Mutating a nanobody against FeoA1

The target is FeoA1 from Rhodospirillales: MTHQELDGIVTLADLLPSQEAEIVRIETDDTVFKRRMQSLGVVLGTRVSLHRSAPLGDPRIYTLMGYSLGLRNAEARQIRVRVK

The starting nanobody, numbered sequentially like the target, is: QVKLEESGGGSVQAGGSLRLSCAASGHILRIYAMGWFRQVPGKEREGVARIRSADGRTWYADSVRDRFTISQDNAKNTVYLQMNSLKLEDTAIYYCTLEEIIDERYGILKEVWGQGTQVTVSS

Folding the sequences together gives this model.
């Protein structure tokens, strides 16, 4: 168990409905993905929550800064967040 | 950039029917799905129906299954919600939603919401 897990850091795909979190970092070797996420506002400190109306499974809809993004679970697992 | 315009809301007696329409403009390609949510004041919004644009696969909330039907006209970028056998509990603001594909490589969607249309069911 790492210190990150003890500090409430999980992946974006691990969020529960209506749970709020902040973006910590994007952990990926795919620099194209990383740049794309950053261009969409997925950067350190951005608040994010799982949209309750996304019971349709994969992809799931997340709310960021007043807009909503759908991400596949595989992609969301690359994004670390701190649960609030 | 994409705008959604709902129409067809209004007042109806219990047991009646209404048909909602939602037209998307400003974006002709890259629609993944369209659907409807509803919200009763003071409650969280809930999904009602959804249709995947490419193959027409549908989903319905249990509370509306067998009474509501979602359909699409892809040539007009429009979806419809036929609401039959309406109940008092169906009273809500109904919002059209659109899932736009904004990145094909990573499967990233953007969800767009309409302004909402009021449906009121009375006894």
């Amino acid at each position: 168990m790492t210190h990150q897990e003890l500090d409430g850091i999980v992946t974006l795909a691990d969020l529960l409905p209506s749970q709020e979190a902040e973006i910590v970092r994007i952990e990926t070797d795919d620099t194209v993905f990383k740049r794309r996420m950053q261009s969409l506002g997925v950067v350190l400190g951005t608040r994010v929550s799982l949209h309750r109306s996304a019971p349709l499974g994969d992809p799931r809809i997340y709310t960021l800064m007043g807009y909503s993004l759908g991400l596949r679970n595989a992609e969301a697992r690359q994004i670390r967040v701190r649960v609030k | 950039q994409v705008k959604l315009e709902e129409s067809g809301g209004g007042s109806v007696q219990a047991g009646g029917s209404l048909r909602l329409s939602c037209a998307a403009s400003g974006h002709i390609l890259r629609i993944y799905a369209m659907g409807w949510f509803r919200q009763v004041p003071g409650k969280e919004r809930e999904g009602v129906a959804r249709i995947r644009s490419a193959d027409g696969r549908t989903w319905y909330a249990d509370s509306v299954r067998d009474r509501f039907t979602i359909s699409q006209d892809n040539a007009k970028n429009t979806v419809y919600l036929q609401m039959n056998s309406l109940k008092l509990e169906d009273t809500a603001i109904y919002y059209c939603t659109l899932e736009e594909i904004i990145d094909e490589r990573y499967g990233i969607l953007k969800e767009v919401w309409g302004q909402g249309t009021q449906v009121t069911v009375s006894s």

All structures and binding effects described here are computed predictions, not measurements.

What does mutating the binder's Tyr106 to Arg, in CDR3, do to binding strength? Predicted strength falls sharply. The tyrosine lies against the target's Asp30, Val32 and Phe33, hydrogen bonding to Asp30 and the Phe33 backbone. With arginine, the binder cannot be placed reliably, which suggests that a flexible, charged chain cannot replace the ring.

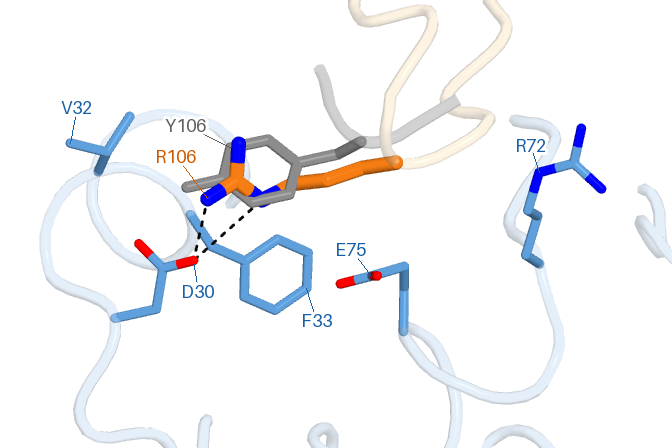
Tyr106 to Arg, with the old side chain gray, the new one orange, and target residues Asp30, Val32, Phe33, Arg72 and Glu75 blue. Each close-up shows one of several predicted models, with close polar atoms joined by dashes; the text follows the consensus of the predictions, so the two can differ.

Is the binder likely to gain or lose affinity with Leu109 to Val, in CDR3? Neither; predicted affinity holds, and the starting design remains the running best. Valine gives up contact with the target's Pro59 but keeps the packing and backbone hydrogen bond with Gly70, apparently enough here.

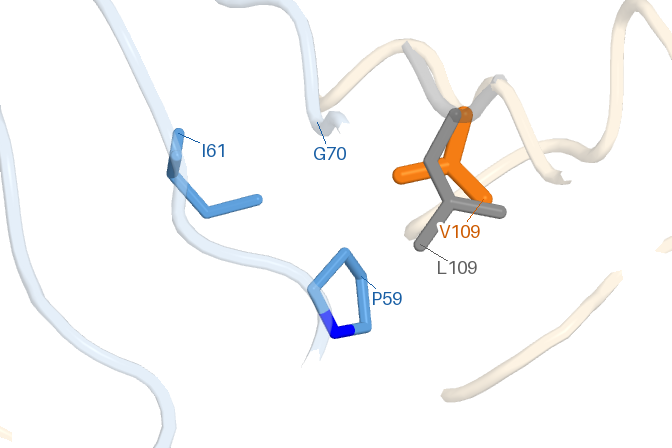
Leu109 to Val, beside target Pro59, Ile61 and Gly70.

Following Tyr106 to Ile, how does the binder compare with the running best? It is predicted to bind far worse. No dependable pose emerges, so hydrophobicity alone seems a poor substitute for tyrosine's flat ring and hydroxyl.

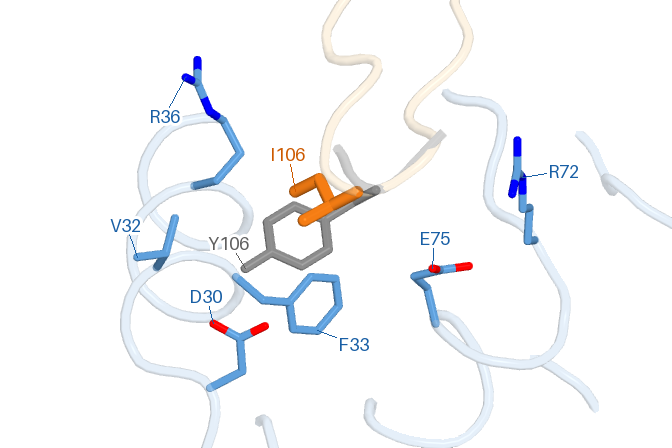
Tyr106 to Ile, near target Asp30, Val32, Phe33 and Arg36.

Does Tyr106 to Asn leave binding unchanged? No, predicted binding drops steeply, and the binder's placement becomes uncertain. Asparagine can form hydrogen bonds, but is probably too small to cover the target's Val32 and Phe33.

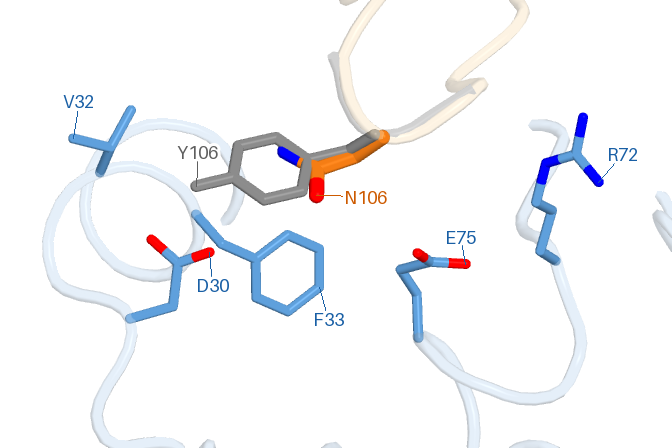
Tyr106 to Asn, near target Asp30, Val32 and Phe33.

Is binding worse or better with Glu100 to Asp and Gly107 to Leu, both in CDR3? Better, by prediction, and this design becomes the running best. Glycine only grazes the target's Gly70 and Arg72, whereas leucine rests against Arg72, and the binder's Tyr32 gains contact with target Pro59. Position 100 has no lasting contact either way, so leucine is the likelier contributor, though neither mutation is tested alone.

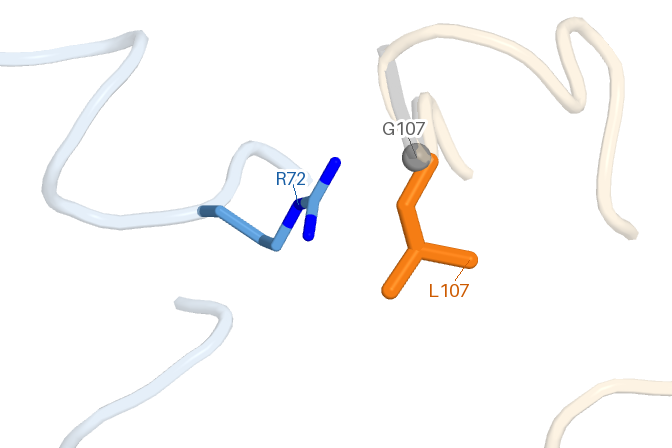
Gly107 to Leu, beside target Arg72.

How does Arg50 to Ile, in the binder's CDR2, affect binding strength? Computed strength is about the same, and the mutation is not kept. Arginine skims the target's loop residues Pro55 and Leu56; isoleucine settles against Pro55, without evident benefit in this design.

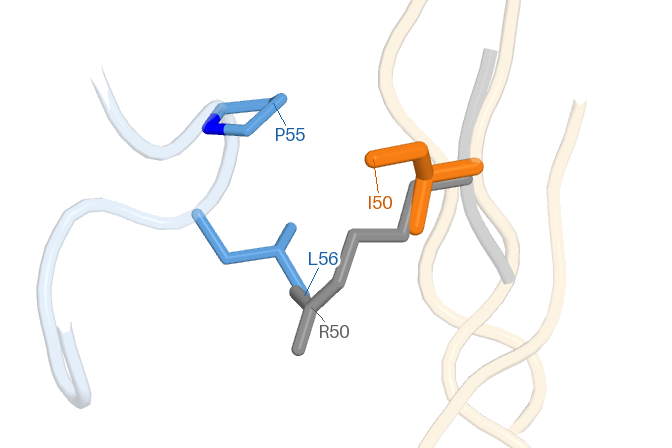
Arg50 to Ile, beside target Pro55 and Leu56.

Would Asp103 to Glu, in CDR3, gain or lose affinity? Affinity is expected to hold, and aspartate stays. Both acids form a salt bridge with Arg36 on a target helix, a pairing that seems to tolerate the extra length.

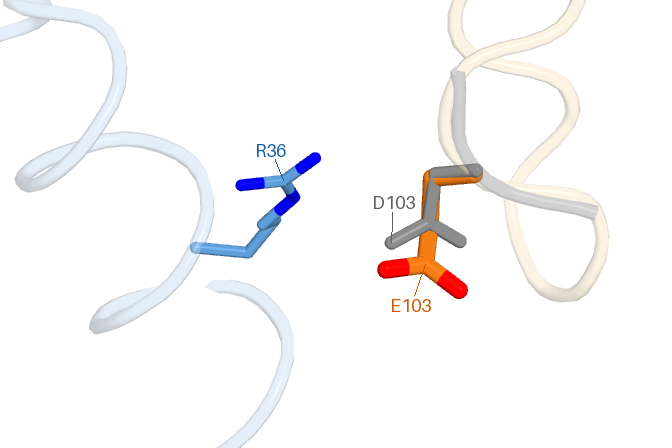
Asp103 to Glu, beside target Arg36.

After Leu109 to Pro, how does the binder compare with the running best? Its modelled binding is far worse, with no trustworthy pose. Leucine's backbone hydrogen bonds to Gly70 in a target strand. Proline lacks an amide hydrogen and constrains the backbone, so it probably disrupts that pairing.

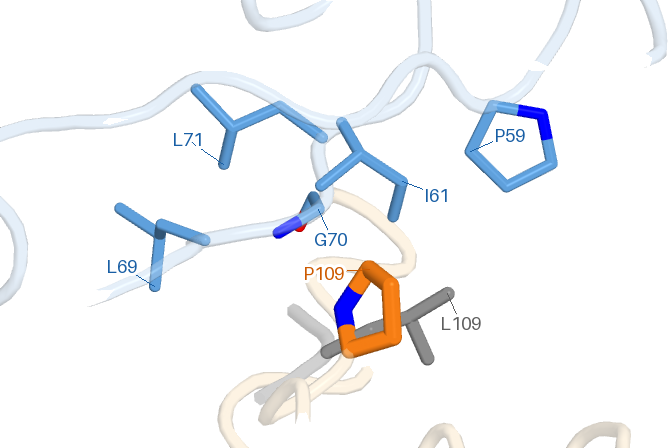
Leu109 to Pro, laid onto the earlier pose, with target Pro59, Leu69, Gly70 and Leu71.

Is binding unchanged by the binder mutation Asp103 to Ala? No, predicted binding goes down. The salt bridge to the target's Arg36 gives way to a glancing contact. Since glutamate is tolerated, the negative charge appears to be what matters.

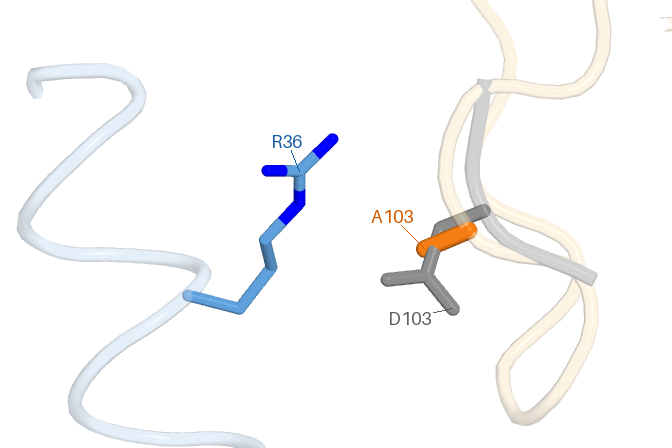
Asp103 to Ala, beside target Arg36.

Do Glu99 to Trp and Lys110 to Ile, both in CDR3, make binding worse or better? Predicted binding is better, and both join the running best. The old residues hardly reach the target's Ile61 and Ser68, respectively. Now tryptophan lies against target Leu56 and Ile61, and isoleucine against Tyr67, while the binder's Tyr106 adds a backbone hydrogen bond to target Arg72. Nonpolar side chains plausibly suit these hydrophobic surfaces better than charges do, though the credit belongs to the pair.

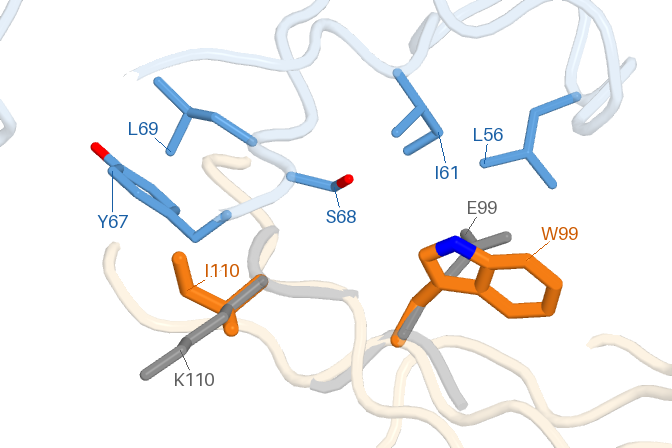
Glu99 to Trp and Lys110 to Ile, with target Leu56, Ile61, Tyr67 and Ser68.

What impact does Glu111 to Val, in CDR3, have on binding strength? Computed strength increases, making this the running best. Valine loses glutamate's hydrogen bond to the target's His51, keeps the backbone pairing with Ser68, and packs against Ile61. The binder's framework Phe37 also reaches Ile61, so the gain may come from a more continuous hydrophobic patch.

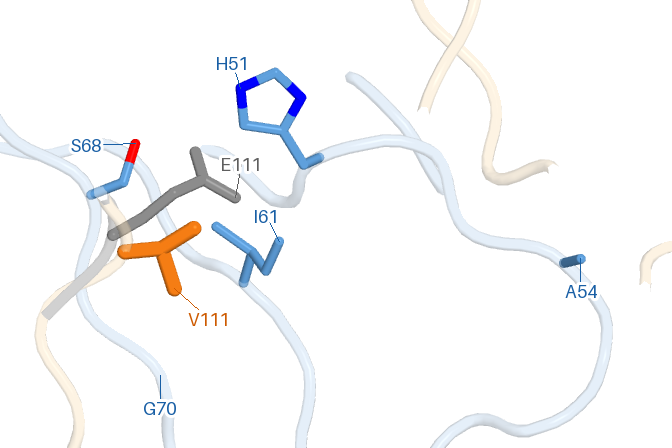
Glu111 to Val, with target His51, Ile61 and Ser68.

Is the binder likely to gain or lose affinity with Leu107 to Ala and Ile110 to Phe? It is predicted to lose a great deal. Their respective contacts with the target's Arg72 and Tyr67 vanish, and neither new residue finds a stable partner. Alanine may be too short and phenylalanine too bulky, but their effects cannot be separated.

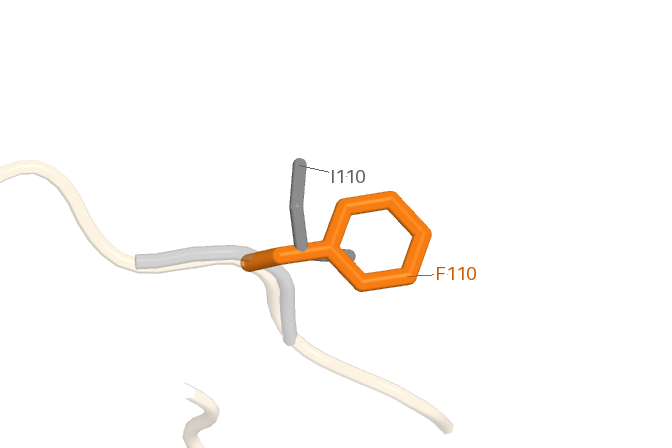
Ile110 to Phe, with the old binder laid onto the new pose and no target residue near enough to draw.

With Tyr106 to Gly, how does the binder stand against the running best? It is expected to bind far worse, and its pose is unresolved. By now the tyrosine also touches the target's Glu75. Glycine leaves no side chain to fill this site and may loosen the loop too.

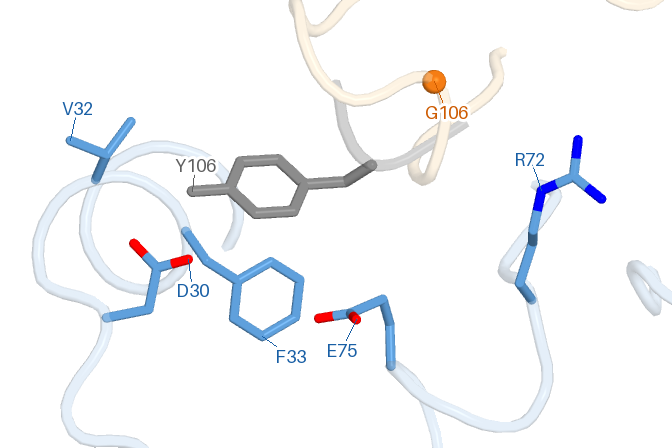
Tyr106 to Gly, near target Asp30, Val32, Phe33 and Glu75.

Do Ile108 to Ser and Leu109 to Asn, in CDR3, leave binding unchanged? No, computed binding falls heavily, and no reliable complex emerges. Isoleucine contacts the target's Met37 and Leu71, and leucine its Pro59 and Gly70. Small polar residues probably match this nonpolar surface poorly, although the pair does not reveal serine's own effect.

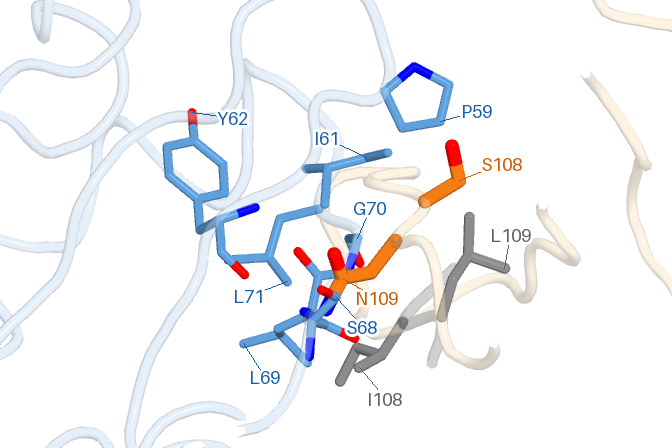
Ile108 to Ser and Leu109 to Asn, laid onto the earlier pose, with target Pro59, Gly70 and Leu71.

Is binding worse or better with the binder mutations Trp99 to Leu and Tyr106 to Phe? Worse, as modelled. Leucine keeps contact with the target's Ile61 but loses Pro59. Phenylalanine preserves the ring's packing but, lacking a hydroxyl, loses the hydrogen bonds to target Asp30 and the Phe33 backbone. Either mutation could explain the decline.

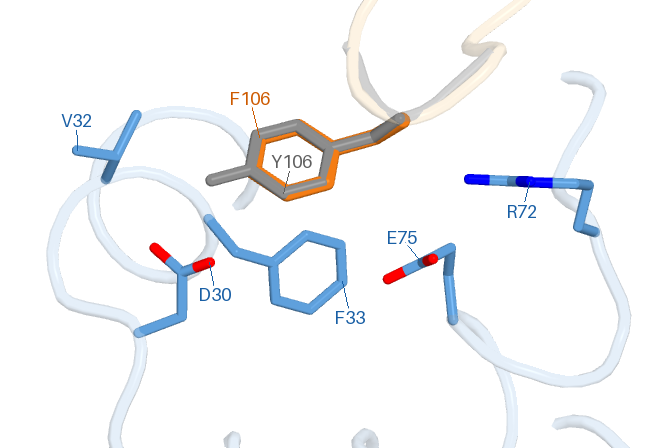
Tyr106 to Phe, near target Asp30, Val32, Phe33 and Glu75.

What does Tyr106 to Asn do to binding strength in the present running best? Predicted strength again decreases greatly, with no credible pose. The contacts acquired elsewhere apparently cannot make up for losing the ring against the target's Val32 and Phe33.

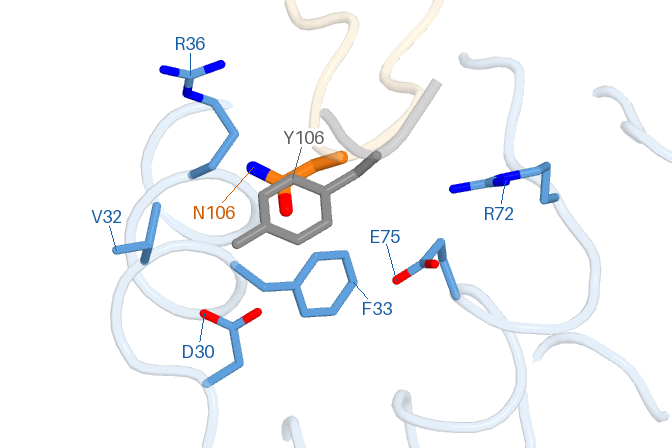
Tyr106 to Asn, laid onto the earlier pose, with target Asp30, Val32 and Phe33.

Would the binder gain or lose affinity with Leu109 to Asn alone? A large loss is predicted. The binder shifts, and position 109 leaves the target's Pro59 and Gly70, losing its backbone hydrogen bond and merely brushing Leu40. Since valine is tolerated, a nonpolar side chain may help hold the backbone pairing in place.

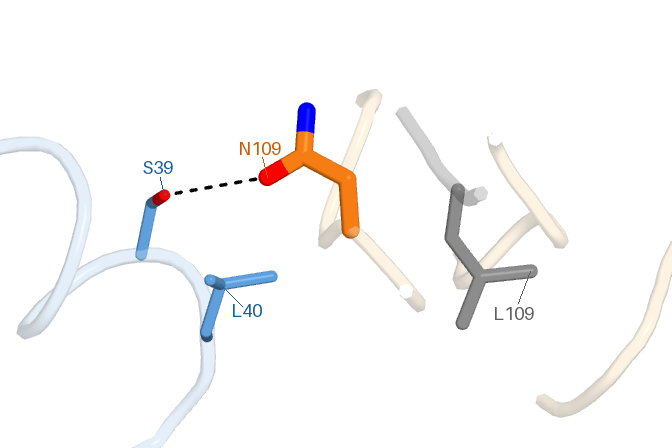
Leu109 to Asn, with the old binder laid onto the new pose, near target Ser39 and Leu40.

Following Arg50 to Ile at this stage, how does the binder compare with the running best? It is predicted to bind better and takes its place. Position 50 trades contact with the target's Leu56 for Pro55. The binder's Tyr32 now meets target Leu56, its Phe37 meets Pro55, and its Gly47 backbone hydrogen bonds to Ser53, though some other contacts with Leu56 and Pro59 lapse. The same mutation is neutral earlier, so its value seems to depend on the hydrophobic residues added since.

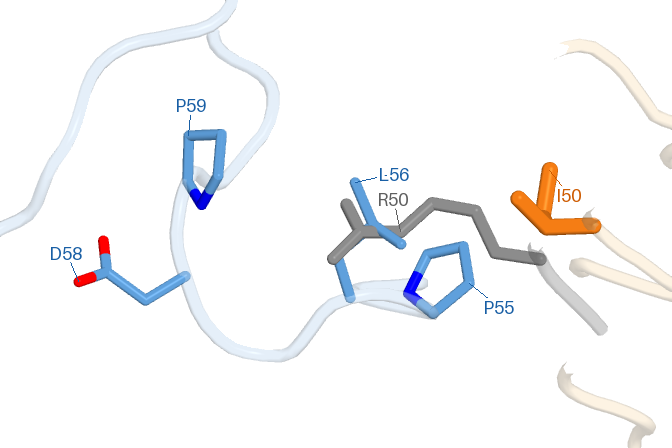
Arg50 to Ile, with target Pro55, Leu56, Asp58 and Pro59.

Is binding unchanged by Trp99 to Glu and Val111 to Glu, which restore the binder's starting residues there? No, modelled binding goes far down. Both glutamates still touch the target's Ile61, but position 99 loses Pro55 and Leu56, and the binder's Phe37 parts from target His51 and Ile61. Burying charges in this hydrophobic patch is probably costly.

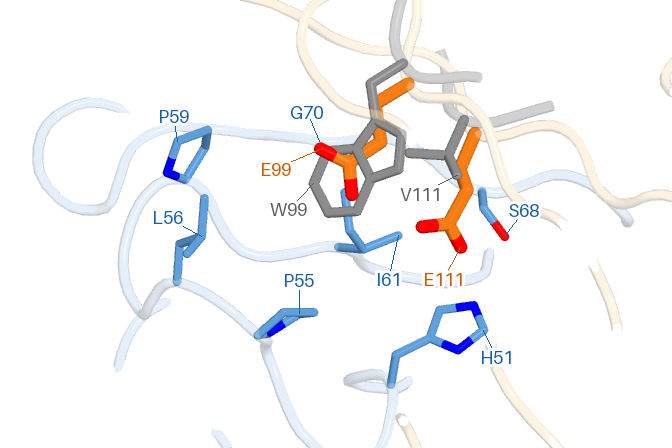
Trp99 to Glu and Val111 to Glu, with target His51, Pro55, Leu56, Ile61 and Ser68.

The best design overall carries Arg50 to Ile, Glu99 to Trp, Glu100 to Asp, Gly107 to Leu, Lys110 to Ile and Glu111 to Val. It is predicted to bind far better than the start, with a confidently modelled interface.

Its sequence is: QVKLEESGGGSVQAGGSLRLSCAASGHILRIYAMGWFRQVPGKEREGVAIIRSADGRTWYADSVRDRFTISQDNAKNTVYLQMNSLKLEDTAIYYCTLWDIIDERYLILIVVWGQGTQVTVSS

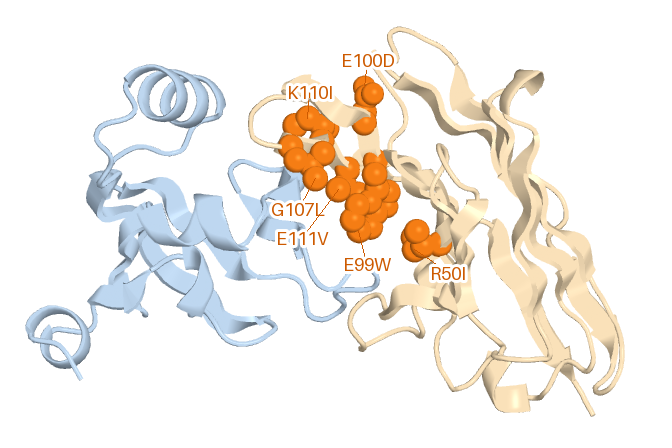
The final complex, with the target pale blue, the binder pale orange and the mutated side chains as orange spheres.

Against FeoA1, the predictions favor an interface carried mainly by CDR3. They favor tyrosine at binder position 106, offering a ring and a hydroxyl to the target's Asp30, Val32 and Phe33, and an acid at 103, facing target Arg36. Leucine or valine at 109 and valine at 111 suit backbone pairing with the target strand at Gly70 and Ser68.

Around these, they favor nonpolar packing: binder Trp99 and Ile50 on the target patch formed by Pro55, Leu56 and Ile61, and binder Leu107, Ile108 and Ile110 against target Arg72, Met37 and Tyr67, respectively. Support for positions 99, 107, 108 and 110 comes only from paired mutations, and Ile50 helps only in the more hydrophobic design. The predictions argue against replacing Tyr106, removing the charge at 103, placing proline or asparagine at 109, and returning glutamates to both 99 and 111.